Engineer: The target is tropinone reductase I from Pentapetalae, possibly just one domain: MTALVTGGTRGIGHAVVEELAELGATVYTCSRNEEALNKCLQEWSVKGFKVNGCVCDVSSRPQRVKLIQNVSSAFHGKLNILVSSITPM

The starting minibinder has 66 residues: SAEDLAKLFVEKFGGSEPYSKAEVIKIKSKISKKSIKKKIKKIIKKIKKLIKKGKKIIIIVFKYDN

Structure prediction before any mutation:
Amino acid sequence: MTALVTGGTRGIGHAVVEELAELGATVYTCSRNEEALNKCLQEWSVKGFKVNGCVCDVSSRPQRVKLIQNVSSAFHGKLNILVSSITPM
Amino acid sequence: SAEDLAKLFVEKFGGSEPYSKAEVIKIKSKISKKSIKKKIKKIIKKIKKLIKKGKKIIIIVFKYDN
């Protein structure tokens, strides 16, 4: 079971990453904040969770395309679940 | 933007499977971490069979204020 969770370094996204990983998923996530991402990835690695990630601003179309390419490479072309968060304005 | 990412997901990973399923979660901004995890656990239990059959699942989380 493979999943992409956008914005996984805080708030709802962080909780989603943890629950998916606890259920045995391999998770890929992203954040605009490199320091927060690296800190979370280290913490998840210590817990034995299978989580990777990259720095990505999902409001940027070129960066969304690169994110999908990175995920495809990491998961060998298999992604089962996309979790995306929306805050209505 | 979330819709654009969902389109890229289906385009890149959709494969030969004819259906993609969407689950929508509406969450108030003050929801607890434990409540989010409980909702996600229930959804994952429901979709495990579908994932084993190769179906693609999109989960959209709407965070809103009152």

How does it sit?

Analyst: All structures and outcomes here are computed, not measured. The binder's first helix lies against target Arg64, Ile68 and Leu79, and its second against target Ile12, Ala15 and Val16. Binder Ile57, Ile59, Val61 and Lys63 form backbone hydrogen bonds along the target's strand, from Asn80 to Ile86.

Engineer: The first round swaps binder phenylalanine 13 to tyrosine, lysine 37 to arginine and valine 61 to glutamine. What happens?

Analyst: Originally these touch target Ile68, Glu18 and Ile12, respectively, among others. Predicted affinity holds level, so the start remains the baseline. Binder Tyr13 bonds to target Ser72 and Arg37 adds a salt bridge to target Glu19, but losing position 61's backbone bonds may offset that.

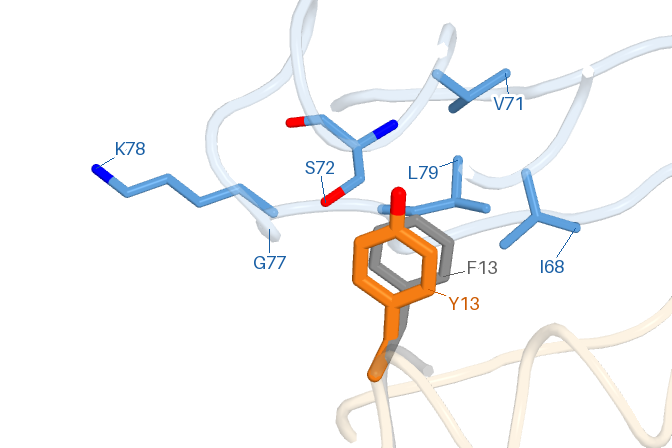
Phenylalanine 13 (gray) to tyrosine (orange), with target Ile68, Ser72 and Leu79 (blue). These views use one predicted model apiece and draw its polar contacts as dashes; some don't hold up in repeat predictions, and the text doesn't count them.

Engineer: What about phenylalanine 9 to tyrosine, isoleucine 31 to aspartate and isoleucine 57 to asparagine?

Analyst: Phe9 lies along target Leu79 to Leu82, Ile31 has no lasting contact, and Ile57 pairs with target Asn80 and Leu82. Predicted affinity increases, making this the baseline. Tyr9 hydrogen-bonds to the target backbone at Leu79 and Asn80, and Asn57 at Leu79, while Asp31 stays unengaged. The strand pairing also slips one residue, onto binder Ile58, Ile60 and Phe62. The new bonds or the new register could be responsible.

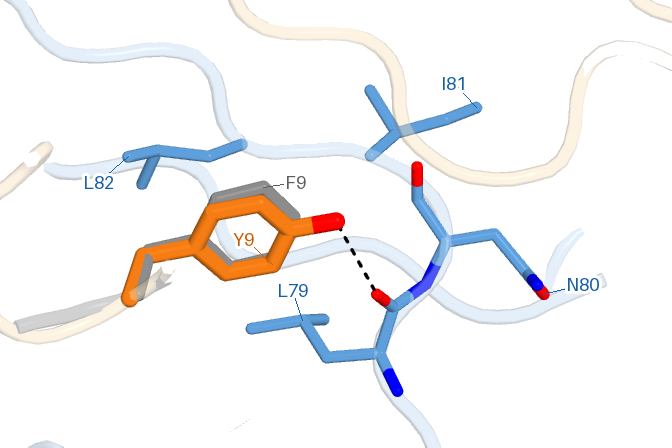
Phenylalanine 9 to tyrosine, with target Leu79 through Leu82.

Engineer: And leucine 5 to glutamine, isoleucine 36 to valine and phenylalanine 62 to methionine?

Analyst: Leu5 touches target Arg64, Ile68 and Leu82, Ile36 meets target Ile12, and Phe62 covers target Ile12, Val16 and Val83. This is expected to hurt. Val36 keeps its contact, but Gln5 leaves target Ile68 and Leu82, and Met62 leaves target Val16. Thinner hydrophobic packing is a plausible cause.

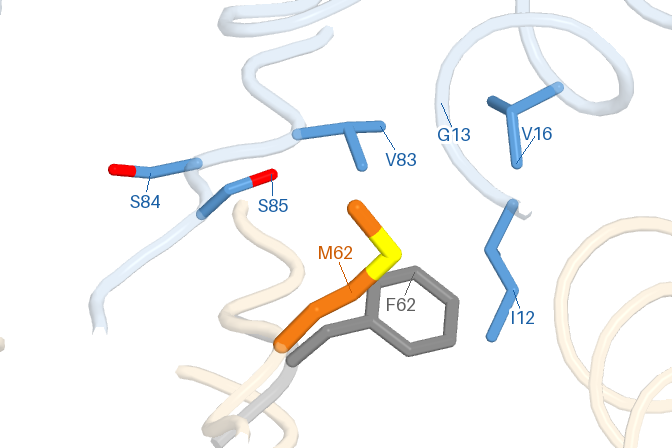
Phenylalanine 62 to methionine, with target Ile12, Val16 and Val83.

Engineer: Leucine 8 to alanine, isoleucine 60 to leucine and phenylalanine 62 to leucine?

Analyst: Leu8 rests on target Arg64 and Val65, and the other two share target Val83. Predicted affinity decreases. Leu60 preserves its contacts, but Ala8 only grazes the target and Leu62 loses target Val16, suggesting the smaller side chains cover too little.

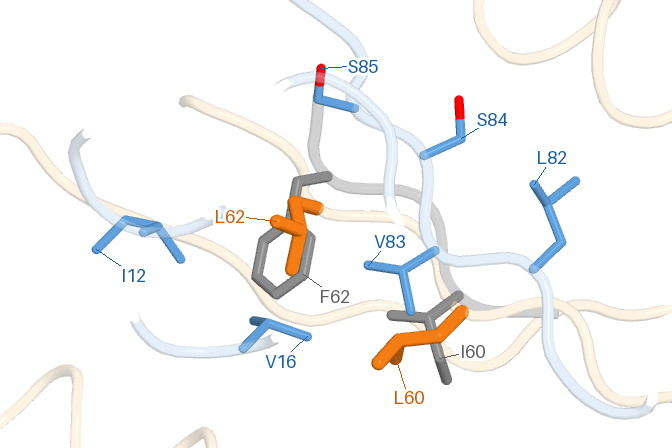
Phenylalanine 62 and isoleucine 60 to leucine, with target Ile12, Val16 and Val83.

Engineer: How do serine 1 to aspartate and tyrosine 64 to leucine fare?

Analyst: Ser1 brushes target Arg64, while Tyr64 contacts target Ile12, Thr87 and Pro88. The pair is expected to hurt. The binder shifts, with Asp1 hardly engaged and Leu64 moving onto target Val83 to Ser85. Binder Tyr9 loses a hydrogen bond, which may contribute.

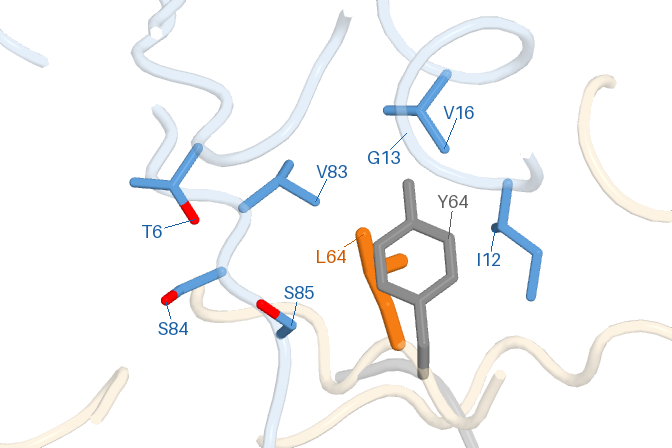
Tyrosine 64 to leucine, old binder overlaid on the new pose, with target Ile12 and Val83.

Engineer: Suppose tyrosine 64 to leucine comes with isoleucine 60 to valine?

Analyst: Ile60 bonds to target Leu82 and Ser84 and rests on Val83 between them. Affinity is predicted to decrease. Val60 pairs with target Asn80 and Leu82 instead, and Leu64 with target Ser84. This displaced register probably fits less well.

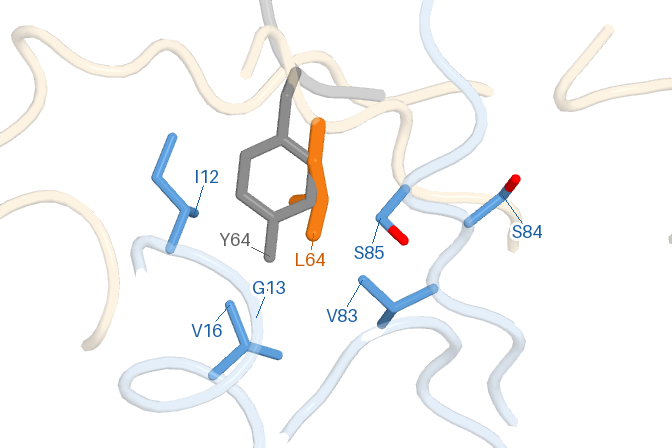
Tyrosine 64 to leucine, old binder overlaid on the new pose, with target Val83 through Ser85.

Engineer: Lysine 34 to alanine and isoleucine 51 to arginine?

Analyst: Lys34 has no stable partner, and Ile51 touches target Met1. These swaps are expected to hurt. Arg51 hydrogen-bonds to target Asn80, but the binder moves and its Asp4 loses a salt bridge to target Arg64, perhaps outweighing the gain.

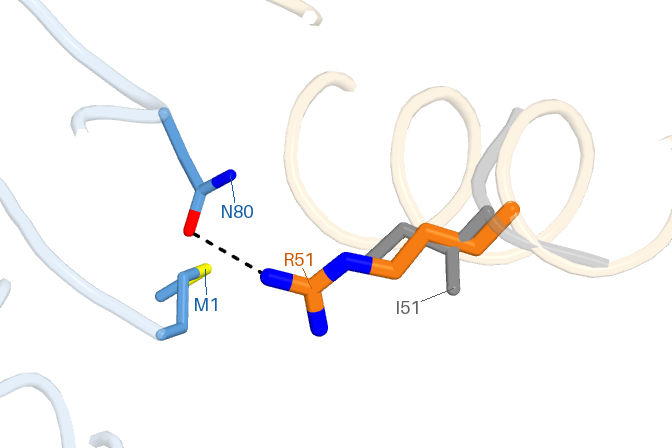
Isoleucine 51 to arginine, old binder overlaid on the new pose, with target Met1 and Asn80.

Engineer: What of tyrosine 9 to phenylalanine, lysine 41 to histidine and isoleucine 58 to valine?

Analyst: Tyr9 bonds to the target backbone, Lys41 skims target Glu19, and Ile58 pairs with target Asn80 and Leu82. Modelled affinity decreases. The pose changes, His41 grazes target Leu23, and positions 9 and 58 both lose their hydrogen bonds, likely loosening that end of the strand.

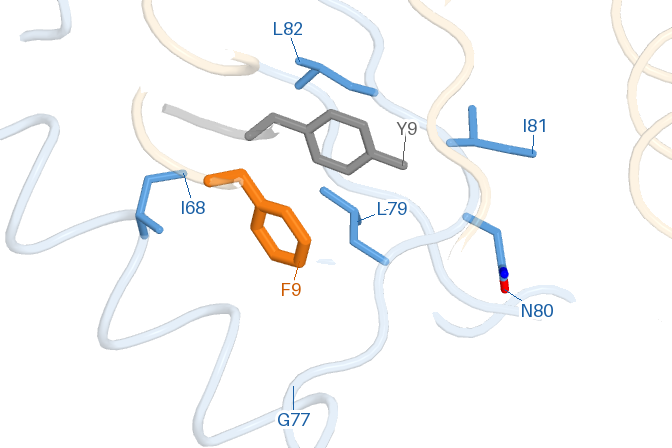
Tyrosine 9 to phenylalanine, with target Ile68, Leu79 and Asn80.

Engineer: And leucine 5 to alanine, tyrosine 9 to phenylalanine and asparagine 57 to serine?

Analyst: Leu5 sits against target Arg64, Ile68 and Leu82, and the other two bond to target Leu79. Predicted affinity decreases sharply. Ala5 has no lasting contact, and neither Phe9 nor Ser57 keeps those bonds. Losing packing and polar anchors together may explain the size of the drop.

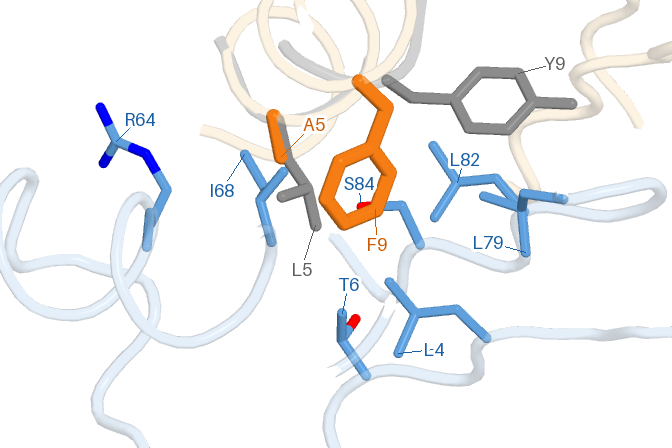
Tyrosine 9 to phenylalanine and leucine 5 to alanine, with target Arg64, Ile68 and Leu79.

Engineer: Isoleucine 40 to alanine and valine 61 to proline?

Analyst: Ile40 contacts target Ile12 and Val16, while Val61 now only brushes target Ser84. Predicted affinity increases greatly, and this becomes the baseline. Ala40 sits on target Ala15 and Val16, and Pro61 makes little contact. Alanine may let the helices settle closer, and proline may stiffen the strand, but neither swap is isolated.

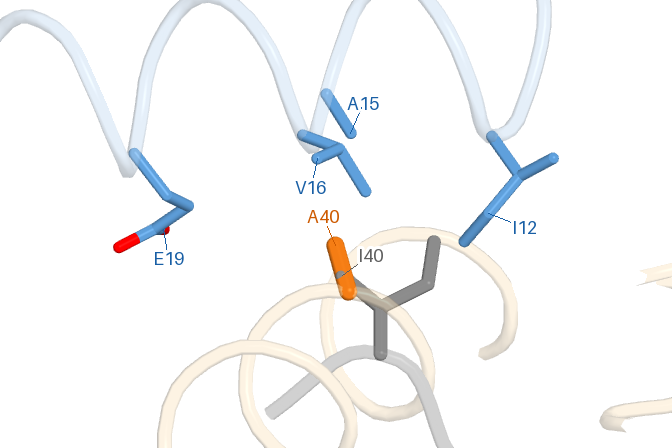
Isoleucine 40 to alanine, with target Ile12, Ala15 and Val16.

Engineer: How about lysine 12 to asparagine, isoleucine 51 to arginine and isoleucine 60 to valine?

Analyst: Lys12 touches target Ile68, Ile51 now scarcely reaches target Met1, and Ile60 covers target Val83. The round is expected to hurt. All three partners remain, so local contacts explain little, though binder Tyr9 loses its bond to target Asn80.

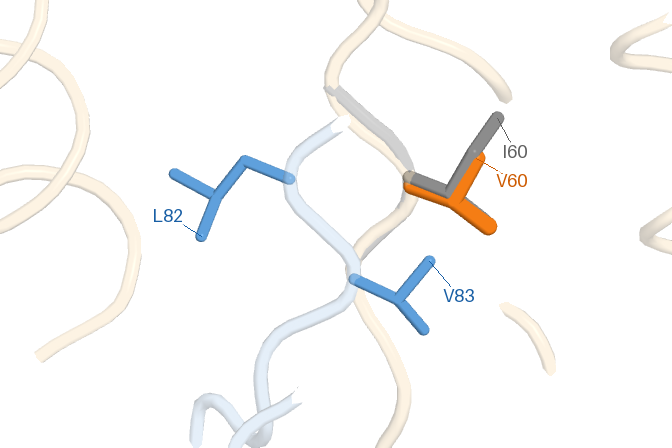
Isoleucine 60 to valine, with target Leu82 and Val83.

Engineer: Serine 1 to aspartate, isoleucine 51 to arginine and tyrosine 64 to leucine?

Analyst: In this baseline they only skim the target, near Arg64, Met1 and Ile12 respectively. Computed affinity decreases. Arg51 settles against target Met1 and the others stay peripheral, leaving no clear explanation.

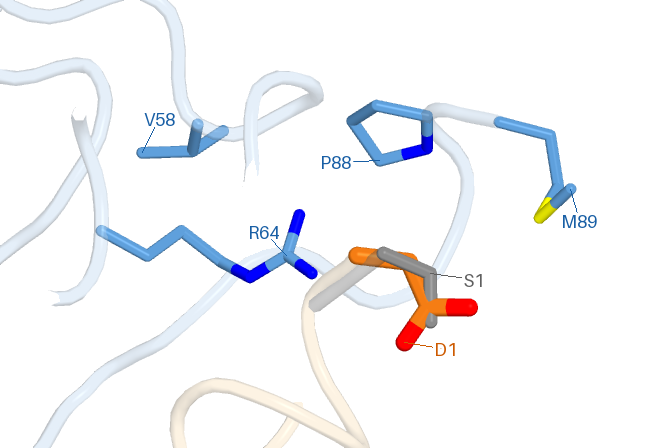
Serine 1 to aspartate, with target Val58, Arg64 and Pro88.

Engineer: What if serine 1 to aspartate and isoleucine 51 to arginine accompany phenylalanine 62 to isoleucine?

Analyst: Unlike the lightly engaged first two, Phe62 spans target Ile12 and Val83 to Ser85. The combination is expected to hurt. Arg51 again meets target Met1, but Ile62 loses packing against target Ser84 and a backbone bond to target Ile86. A branched chain may replace the flat ring poorly.

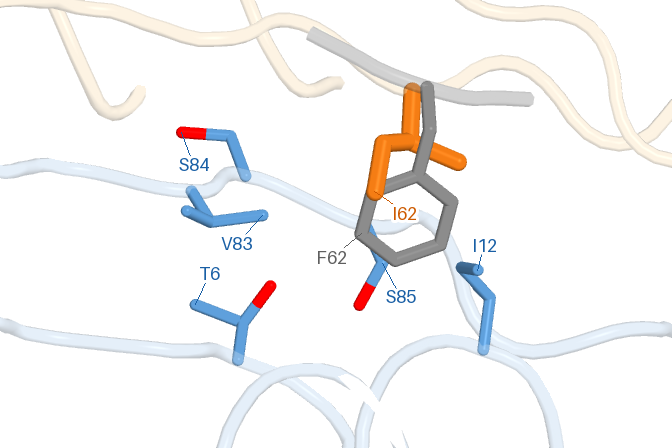
Phenylalanine 62 to isoleucine, with target Ile12 and Val83 through Ser85.

Engineer: Isoleucine 27 to leucine, lysine 48 to glutamate and proline 61 to glycine?

Analyst: Ile27 contacts target Ile12, Lys48 lies on target Leu23, and Pro61 grazes target Ser84 and Ile86. A large decrease in affinity is predicted. Glu48 draws back and binder Lys56 loses its bond to target Asn80, while Leu27 and Gly61 keep similar contacts. Those modest changes hardly explain it; glycine's flexibility might contribute.

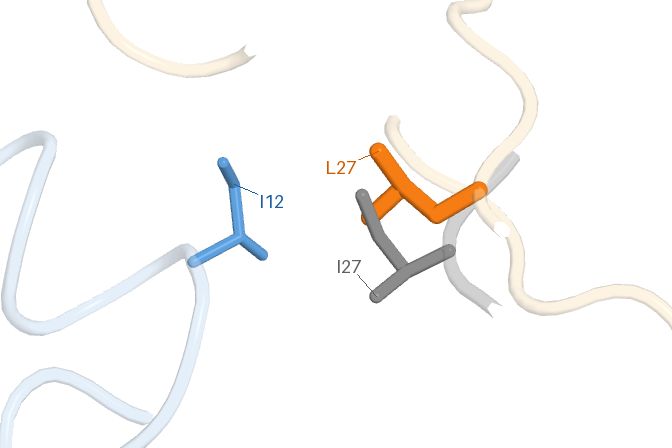
Isoleucine 27 to leucine, with target Ile12.

Engineer: And lysine 26 to asparagine, lysine 39 to threonine and phenylalanine 62 to isoleucine?

Analyst: Lys26 has no regular partner, Lys39 brushes target Ile12, and Phe62 lies between that residue and the target's strand. Predicted affinity decreases. Thr39 gains packing on target Ile12, but Ile62's side chain retains only target Val83, again suggesting the ring matters.

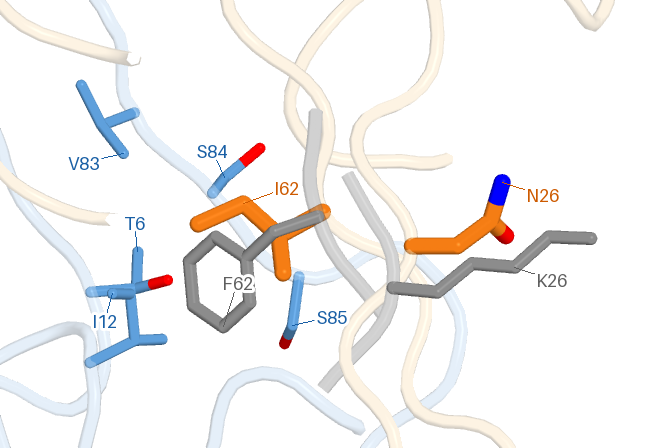
Phenylalanine 62 to isoleucine and lysine 26 to asparagine, with target Ile12 and Val83.

Engineer: Glutamate 3 to lysine, alanine 6 to glycine and isoleucine 51 to methionine?

Analyst: They make glancing contact with target Ile86, Leu82 and Met1, respectively. Predicted affinity is essentially unchanged, and the baseline stays. Met51 rests on target Met1 while the others remain marginal, so these swaps may simply be tolerated.

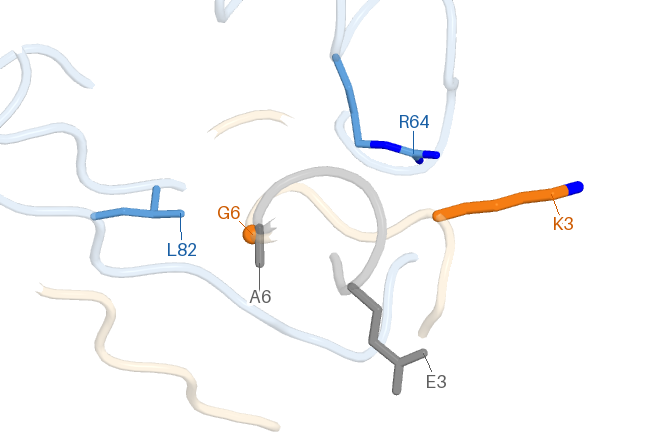
Glutamate 3 to lysine and alanine 6 to glycine, old binder overlaid on the new pose, with target Arg64 and Leu82.

Engineer: What about serine 1 to aspartate with phenylalanine 62 to isoleucine?

Analyst: Ser1 skims target Arg64, and Phe62 covers target Ile12 and Val83 to Ser85. This is expected to hurt. Asp1 finds no lasting partner, and Ile62 loses packing on target Ser84 and Ser85. The missing ring is a likely cause, though aspartate may share the blame.

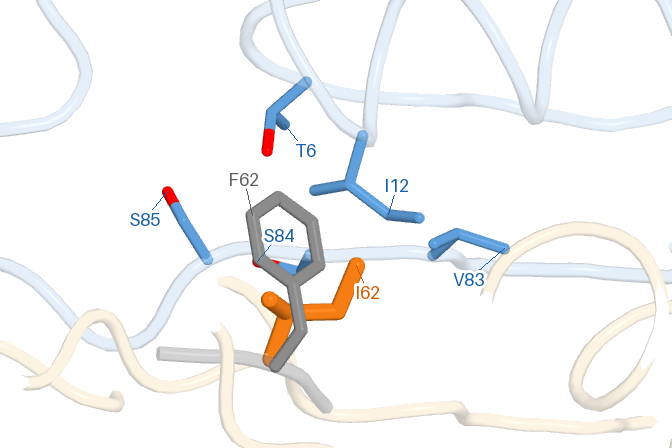
Phenylalanine 62 to isoleucine, with target Ile12, Ser84 and Ser85.

Engineer: Which design comes out best?

Analyst: The one from round ten: SAEDLAKLYVEKFGGSEPYSKAEVIKIKSKDSKKSIKKKAKKIIKKIKKLIKKGKKNIIIPFKYDN

It carries phenylalanine 9 to tyrosine, isoleucine 31 to aspartate, isoleucine 40 to alanine, isoleucine 57 to asparagine and valine 61 to proline. Its predicted affinity is far above the start's, and its interface is modelled with confidence.

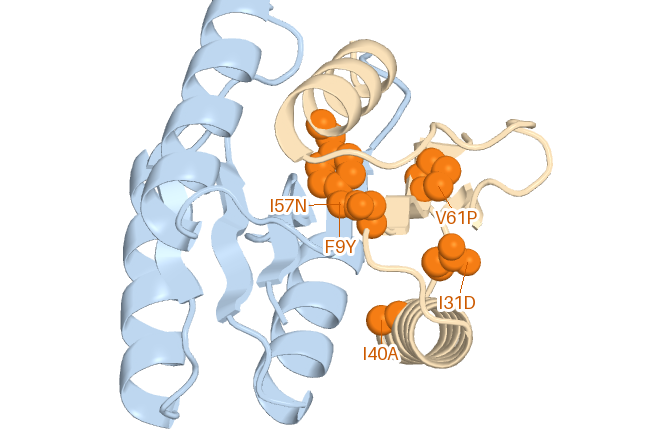
The final complex, target pale blue and binder pale orange, with side chains changed from the start as orange spheres.

Engineer: So what does this target want from a binder?

Analyst: The predictions favor a strand paired with target Asn80 to Ile86, presenting hydrophobic Ile58 and Ile60 and aromatic Phe62. On the binder's first helix, they favor Leu5, Leu8 and Phe13 for packing and Asp4 opposite target Arg64. They also favor hydrogen-bond donors at binder positions 9 and 57 facing the target backbone near Leu79, with a small residue at 40 alongside proline at 61.

They disfavor combinations that shrink the helix leucines, remove Tyr9's hydroxyl or Phe62's ring, or introduce Asp1, Arg51, Gly61 or Leu64 into the binder. Every round combines swaps, so each single-position preference remains an inference.